Engineer: A phenylalanine on a helix of the target, a tail assembly chaperone, sits against the hydrophobic tip of an antibody Fv's CDR-H3. Numbering is sequential along each chain.

Target: MTTTPRKRVPATAPKPQDHKAKKSAEARQAEADGFVTIEQCGVTLQIPVGGKVPLKAYMAFKNGDEIAGTELLLGPEQWASFLEKDPTVDDFAAIGEKLEELVGN

Starting Fv: VH: QITLKESGPTLVKPTQTLTLTCTFSGFSISFSPNWASWIRQPPGKALEWLASIRRSRSNDNNPSLKSRLTVTKDTSKNQVVLTMTNMDPVDTATYYCARLLFIIGEGIFTDVWGQGTLVTVSS VL: DIQMTQSPSSLSTSVGDRVTITCRASQGISNYLAWYQQKPGKAPKLLIYAASSLQSGVASRFSGSGSGTDFTFTISSLQPEDVATYFCQQYYSRSWTFGQGTKLEIK

Analyst: That is target F61, which forms a hydrophobic patch with V53, Y58 and L99. The target's acidic E66, D90, E97 and E100 face CDR-H1 and CDR-H2. All structures and binding outcomes here are computer predictions, not measurements.

Engineer: How does VH R57K+E106M fare?

Analyst: It is predicted to bind far worse than the start. VH R57 has a salt bridge to target E100 and a backbone hydrogen bond to E97, while VH E106 hydrogen-bonds to target Y58. The mutant has no reliable pose, so neither loss can be singled out.

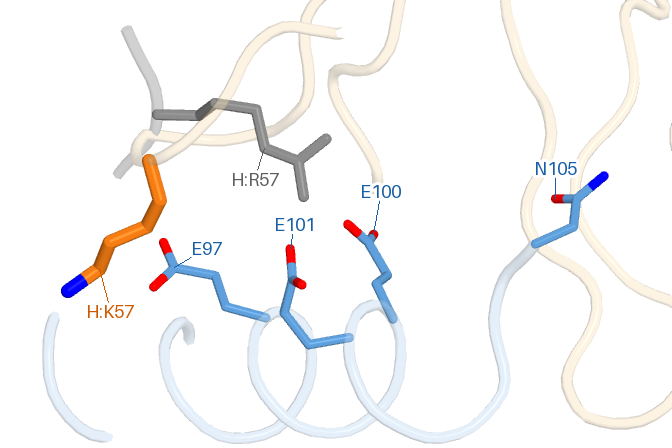
VH R57K near target E97 and E100, with the old side chain gray, the new one orange and target residues blue. These views use one predicted model apiece and draw its polar contacts as dashes; the description keeps to bonds found in a majority of the models.

Engineer: And VH S56N with VL Y32S+Y91I?

Analyst: It comes out far behind in the prediction. The original residues hydrogen-bond to target E97, V103 and N105, respectively. The new contacts are uncertain, though serine probably cannot replace the packing of VL Y32 against target V103.

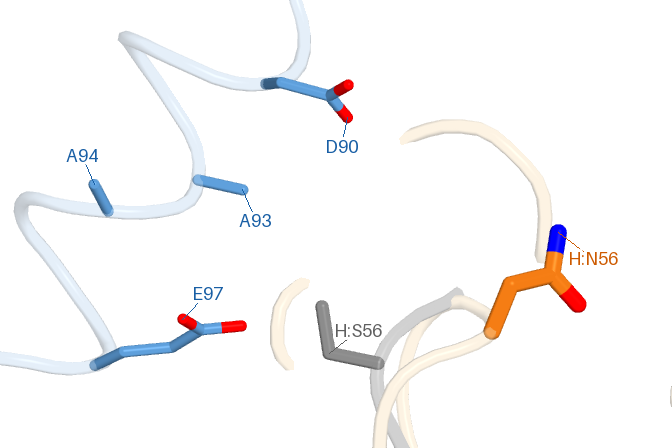
VH S56N near target A93 and E97.

Engineer: What about VH R57H+L101N?

Analyst: It is much less likely to bind, by the model, which cannot place it with confidence. Histidine, shorter and mostly neutral, may forfeit the salt bridge to target E100. VH L101 only grazes target F61, K62 and G64.

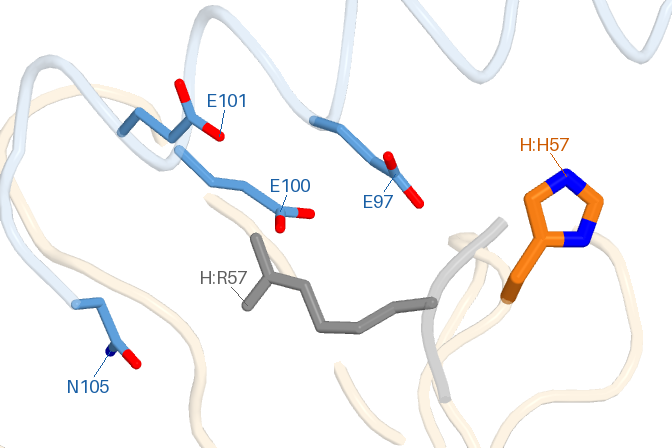
VH R57H overlaid on the earlier pose, near target E97 and E100.

Engineer: VH F102M with VL L54D+S56L?

Analyst: That is predicted to be severely damaging, and no dependable pose emerges. The VH F102 ring rests against target F61, L99 and E100, whereas both VL residues merely brush target K62. Trading that ring for a flexible chain is the likelier cause.

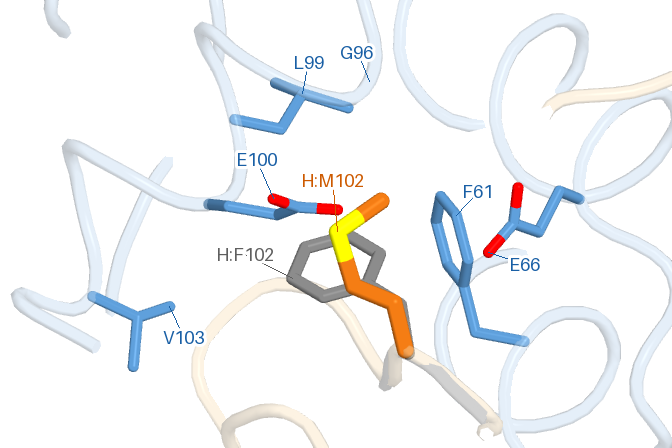
VH F102M overlaid on the earlier pose, near target F61, L99 and E100.

Engineer: What does VH N34S+L101R do?

Analyst: It is predicted to bind worse. VH R101 reaches the backbone of target F61 and K62, but VH S34 drops the hydrogen bond to target E66. VH R57 also loses its bond to target E97, and VL Y49 its packing against target K62. The losses seem to outweigh the gain.

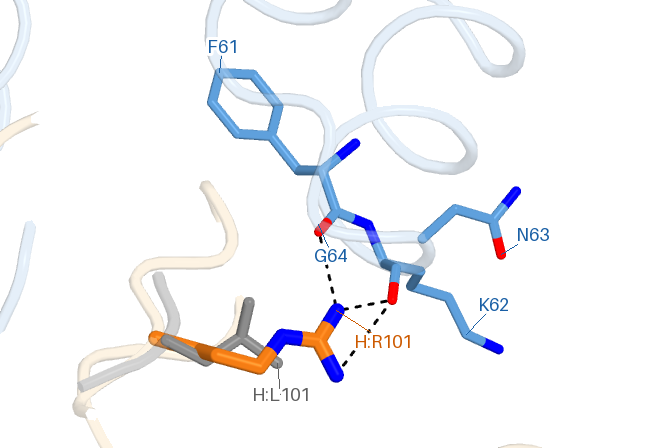
VH L101R near target F61 and K62, with the old binder overlaid on the new pose.

Engineer: VH E106W with VL Y32M?

Analyst: It is far inferior by the score. The originals pack against and hydrogen-bond to target Y58 and V103, respectively. Tryptophan may be too bulky beside target Y58, but there is no trustworthy structure to show it.

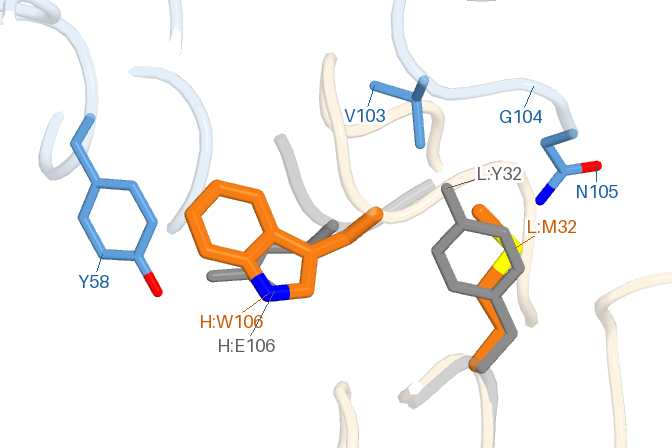
VH E106W and VL Y32M overlaid on the earlier pose, near target Y58 and V103.

Engineer: How about VH F102L with VL Y49H?

Analyst: It is predicted to bind much worse, with its placement unresolved. VL Y49 hydrogen-bonds to target Y58, which histidine may not reach. Like methionine, leucine at VH 102 may be a poor substitute for a ring against target F61.

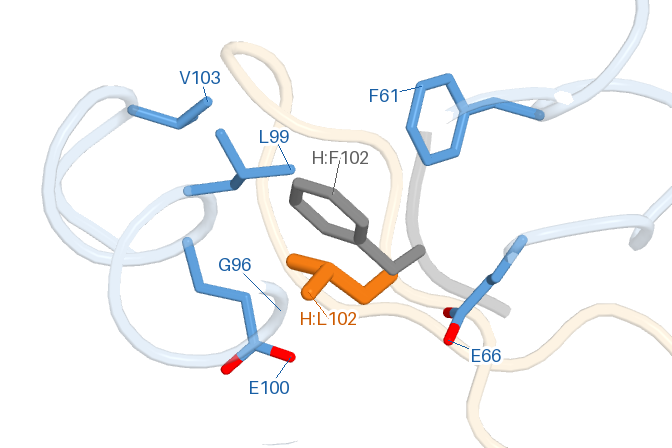
VH F102L overlaid on the earlier pose, near target F61 and L99.

Engineer: VH R54N+I104L with VL Y91L?

Analyst: It falls far behind in the prediction, without a credible pose. Asparagine removes the charge that pairs VH R54 with target E100. Leucine rebranches VH I104, which nestles among target V53, F61, L73 and L99, and VL Y91 bonds to target N105 through backbone. Any of these could matter.

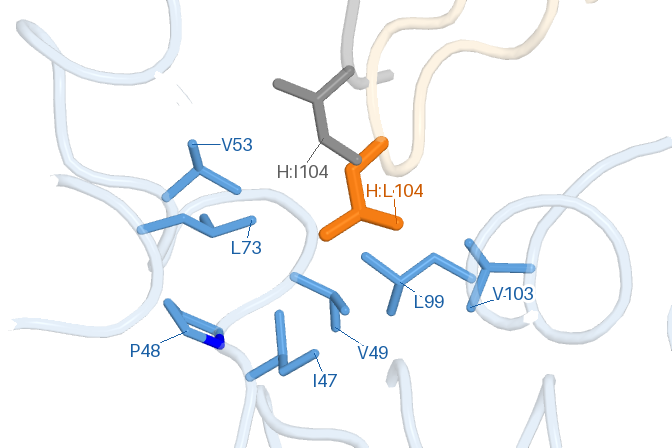
VH I104L near target V53, L73 and L99.

Engineer: And VH R55A+L101Y with VL Y91R?

Analyst: By the model, it is far less likely to bind. Alanine cannot keep the VH R55 salt bridge to target D90, and the other mutations put bulk near target F61 and charge near N105. Their actual contacts remain unclear.

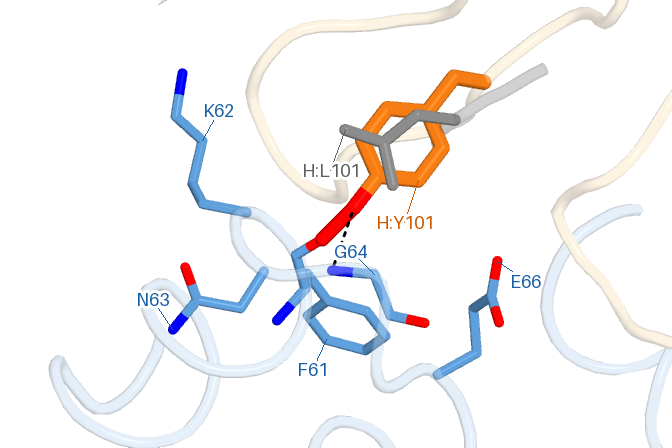
VH L101Y near target F61, K62 and G64.

Engineer: What about VH P33A+G105L?

Analyst: It is predicted to bind better and becomes the running best. VH G105 hardly meets the target, but leucine packs against target G50 and V53, plausibly extending the hydrophobic contact. VH A33 lies against target E97, where proline meets E66 and A93. VH F31 also gains target I67, and VH N34 a hydrogen bond to target E100. Neither mutation can take sole credit.

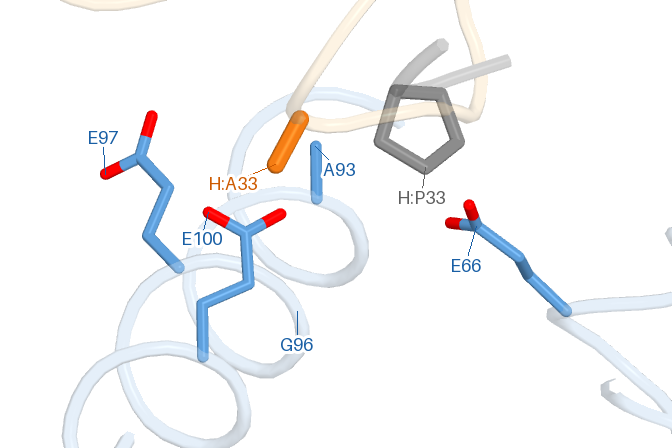
VH P33A near target E66, A93 and E97.

Engineer: On that background, VH S30I+S56R?

Analyst: It is predicted to be tolerated, scoring about the same, and is not kept. Before and after, VH 30 only skims target V89 and VH 56 target E97. VH R55 loses packing against target D90.

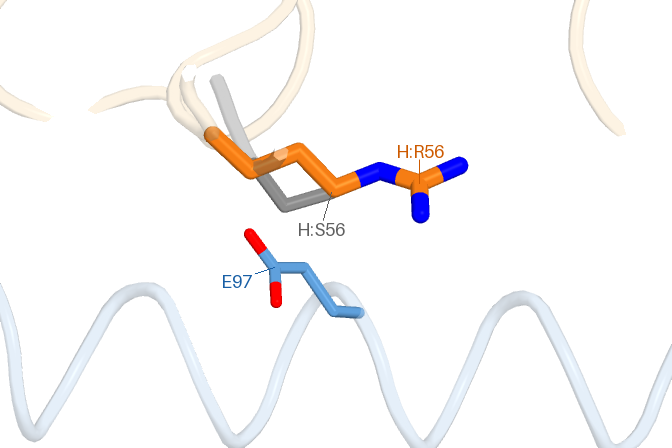
VH S56R near target E97.

Engineer: VH S56R+L101K with VL Y92N?

Analyst: It is inferior by the score. VH R56 forms a salt bridge to target E97 and packs along its helix, and VH K101 bonds to the target K62 backbone. However, the pose shifts: VH R55 loses packing against target D90 and A93, and VH A33 against target E97. VL N92 also lacks the tyrosine's backbone hydrogen bond to target N105. The new contacts apparently come at the expense of established ones.

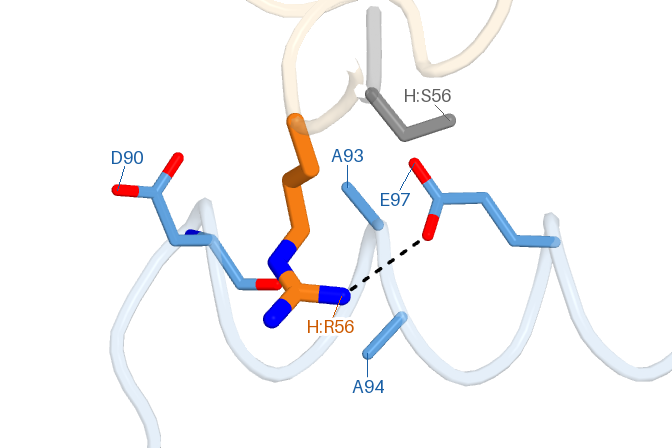
VH S56R near target D90, A93, A94 and E97.

Engineer: How does VH S30I+F31I+N34S do?

Analyst: It comes out ahead in the prediction and is the new running best. VH I30 now packs against target V89, while VH I31 keeps target I67 and trades V89 for F92. VH S34 retains the hydrogen bond to target E100. VH S30I and N34S bring no evident gain in their earlier combinations, so context probably matters, with the isoleucines perhaps sharing the nonpolar surface.

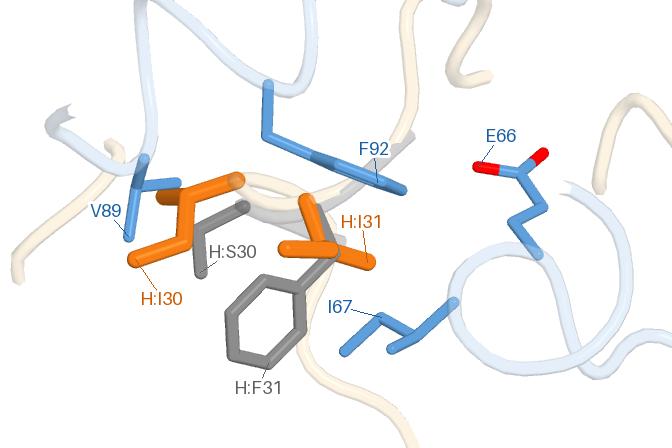
VH S30I+F31I near target I67, V89 and F92.

Engineer: And VH L101K+E106D?

Analyst: It is predicted to be advantageous and is carried forward. Where leucine makes only glancing contact, VH K101 lies along target K62 and hydrogen-bonds to its backbone. VH D106 keeps the packing and hydrogen bond to target Y58 with a shorter side chain. Either could supply the gain.

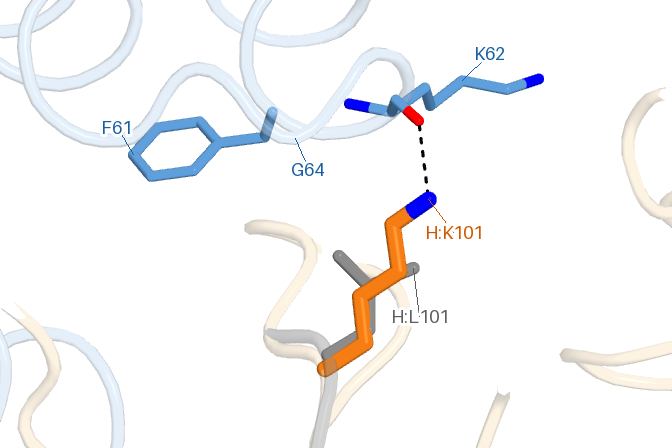
VH L101K near target F61, K62 and G64.

Engineer: VH R57K with VL Y49D?

Analyst: It is predicted to bind worse than the running best. VH 57 now has no stable contact as either residue. VL D49 turns a marginal contact with target K62 into a salt bridge, and VL S53 gains a hydrogen bond there too. These contacts do not explain the decline.

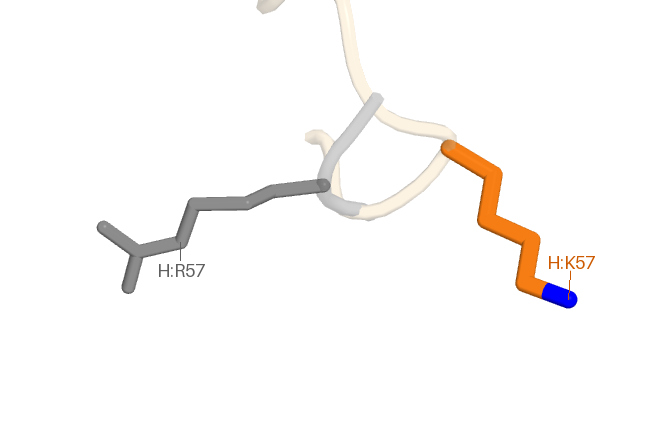
VH R57K with the old binder overlaid on the new pose and no target residue close enough to draw.

Engineer: What does VH S56R+K101I do?

Analyst: It comes out about level in the prediction, so the running best stands. VH R56 swaps a hydrogen bond to target E97 for packing, VH I101 gives up target K62, and VH I31 loses target F92. This suggests the lysine's backbone bond is dispensable, unless the arginine compensates.

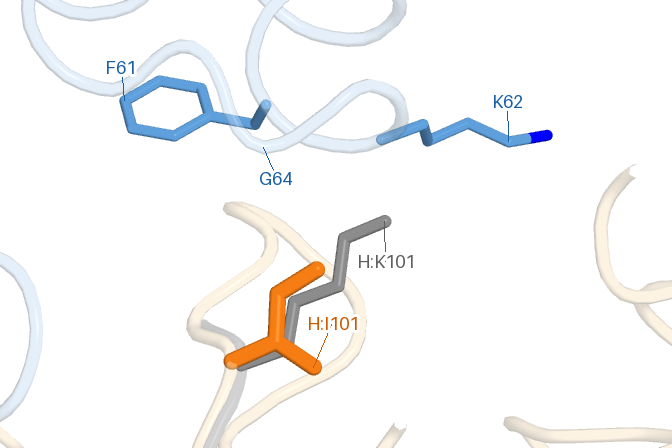
VH K101I near target F61, K62 and G64, with the old binder overlaid on the new pose.

Engineer: And VH I103L+D106L?

Analyst: It is predicted to be highly damaging, and yields no convincing pose. VH I103 fits against target Y58, F61 and K62, a fit that different branching may disturb. A leucine side chain at VH 106 also cannot hydrogen-bond to target Y58.

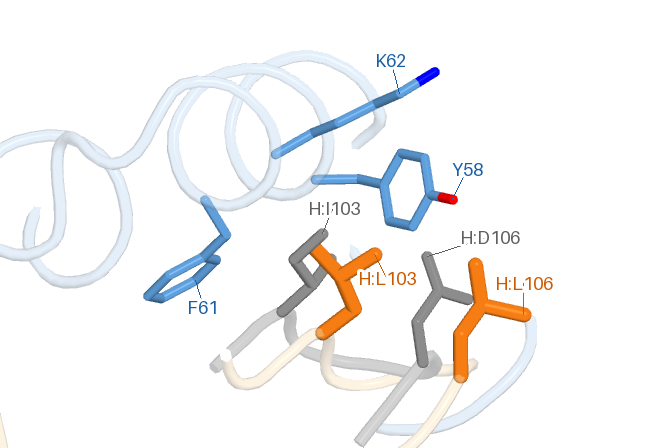
VH I103L+D106L near target Y58, F61 and K62.

Engineer: Which design is best overall?

Analyst: The one carrying VH S30I+F31I+P33A+N34S+L101K+G105L+E106D, with VL unchanged. It is predicted to bind far better than the start, with a confidently modelled interface.

Final Fv: VH: QITLKESGPTLVKPTQTLTLTCTFSGFSIIISASWASWIRQPPGKALEWLASIRRSRSNDNNPSLKSRLTVTKDTSKNQVVLTMTNMDPVDTATYYCARLKFIILDGIFTDVWGQGTLVTVSS VL: DIQMTQSPSSLSTSVGDRVTITCRASQGISNYLAWYQQKPGKAPKLLIYAASSLQSGVASRFSGSGSGTDFTFTISSLQPEDVATYFCQQYYSRSWTFGQGTKLEIK

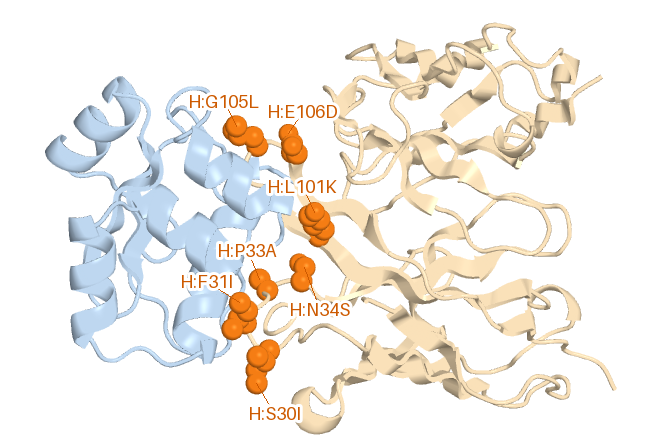
The final complex, with the target pale blue, the binder pale orange and side chains that differ from the start as orange spheres.

Engineer: So what does this target want from a binder?

Analyst: The predictions favor a hydrophobic CDR-H3 tip on the patch around target F61: an aromatic ring at VH 102, isoleucines at VH 103 and 104, and leucine at VH 105 reaching target G50 and V53. Beside it, they favor a carboxylate at VH 106 for target Y58, and VL Y32 against target V103.

Along the acidic helix, they favor VH R54 and R55 paired with target E100 and D90, a small residue at VH 33, and small hydrogen-bonding ones at VH 34 and 56. Isoleucines at VH 30 and 31 suit the surface around target I67, V89 and F92, while VH 101 appears more permissive.

They disfavor combinations that replace the VH F102 ring, rebranch the tip's isoleucines, make VH 106 hydrophobic or strip those arginines, although no mutation appears alone. An added salt bridge is no guarantee of better predicted binding, especially when existing packing is lost.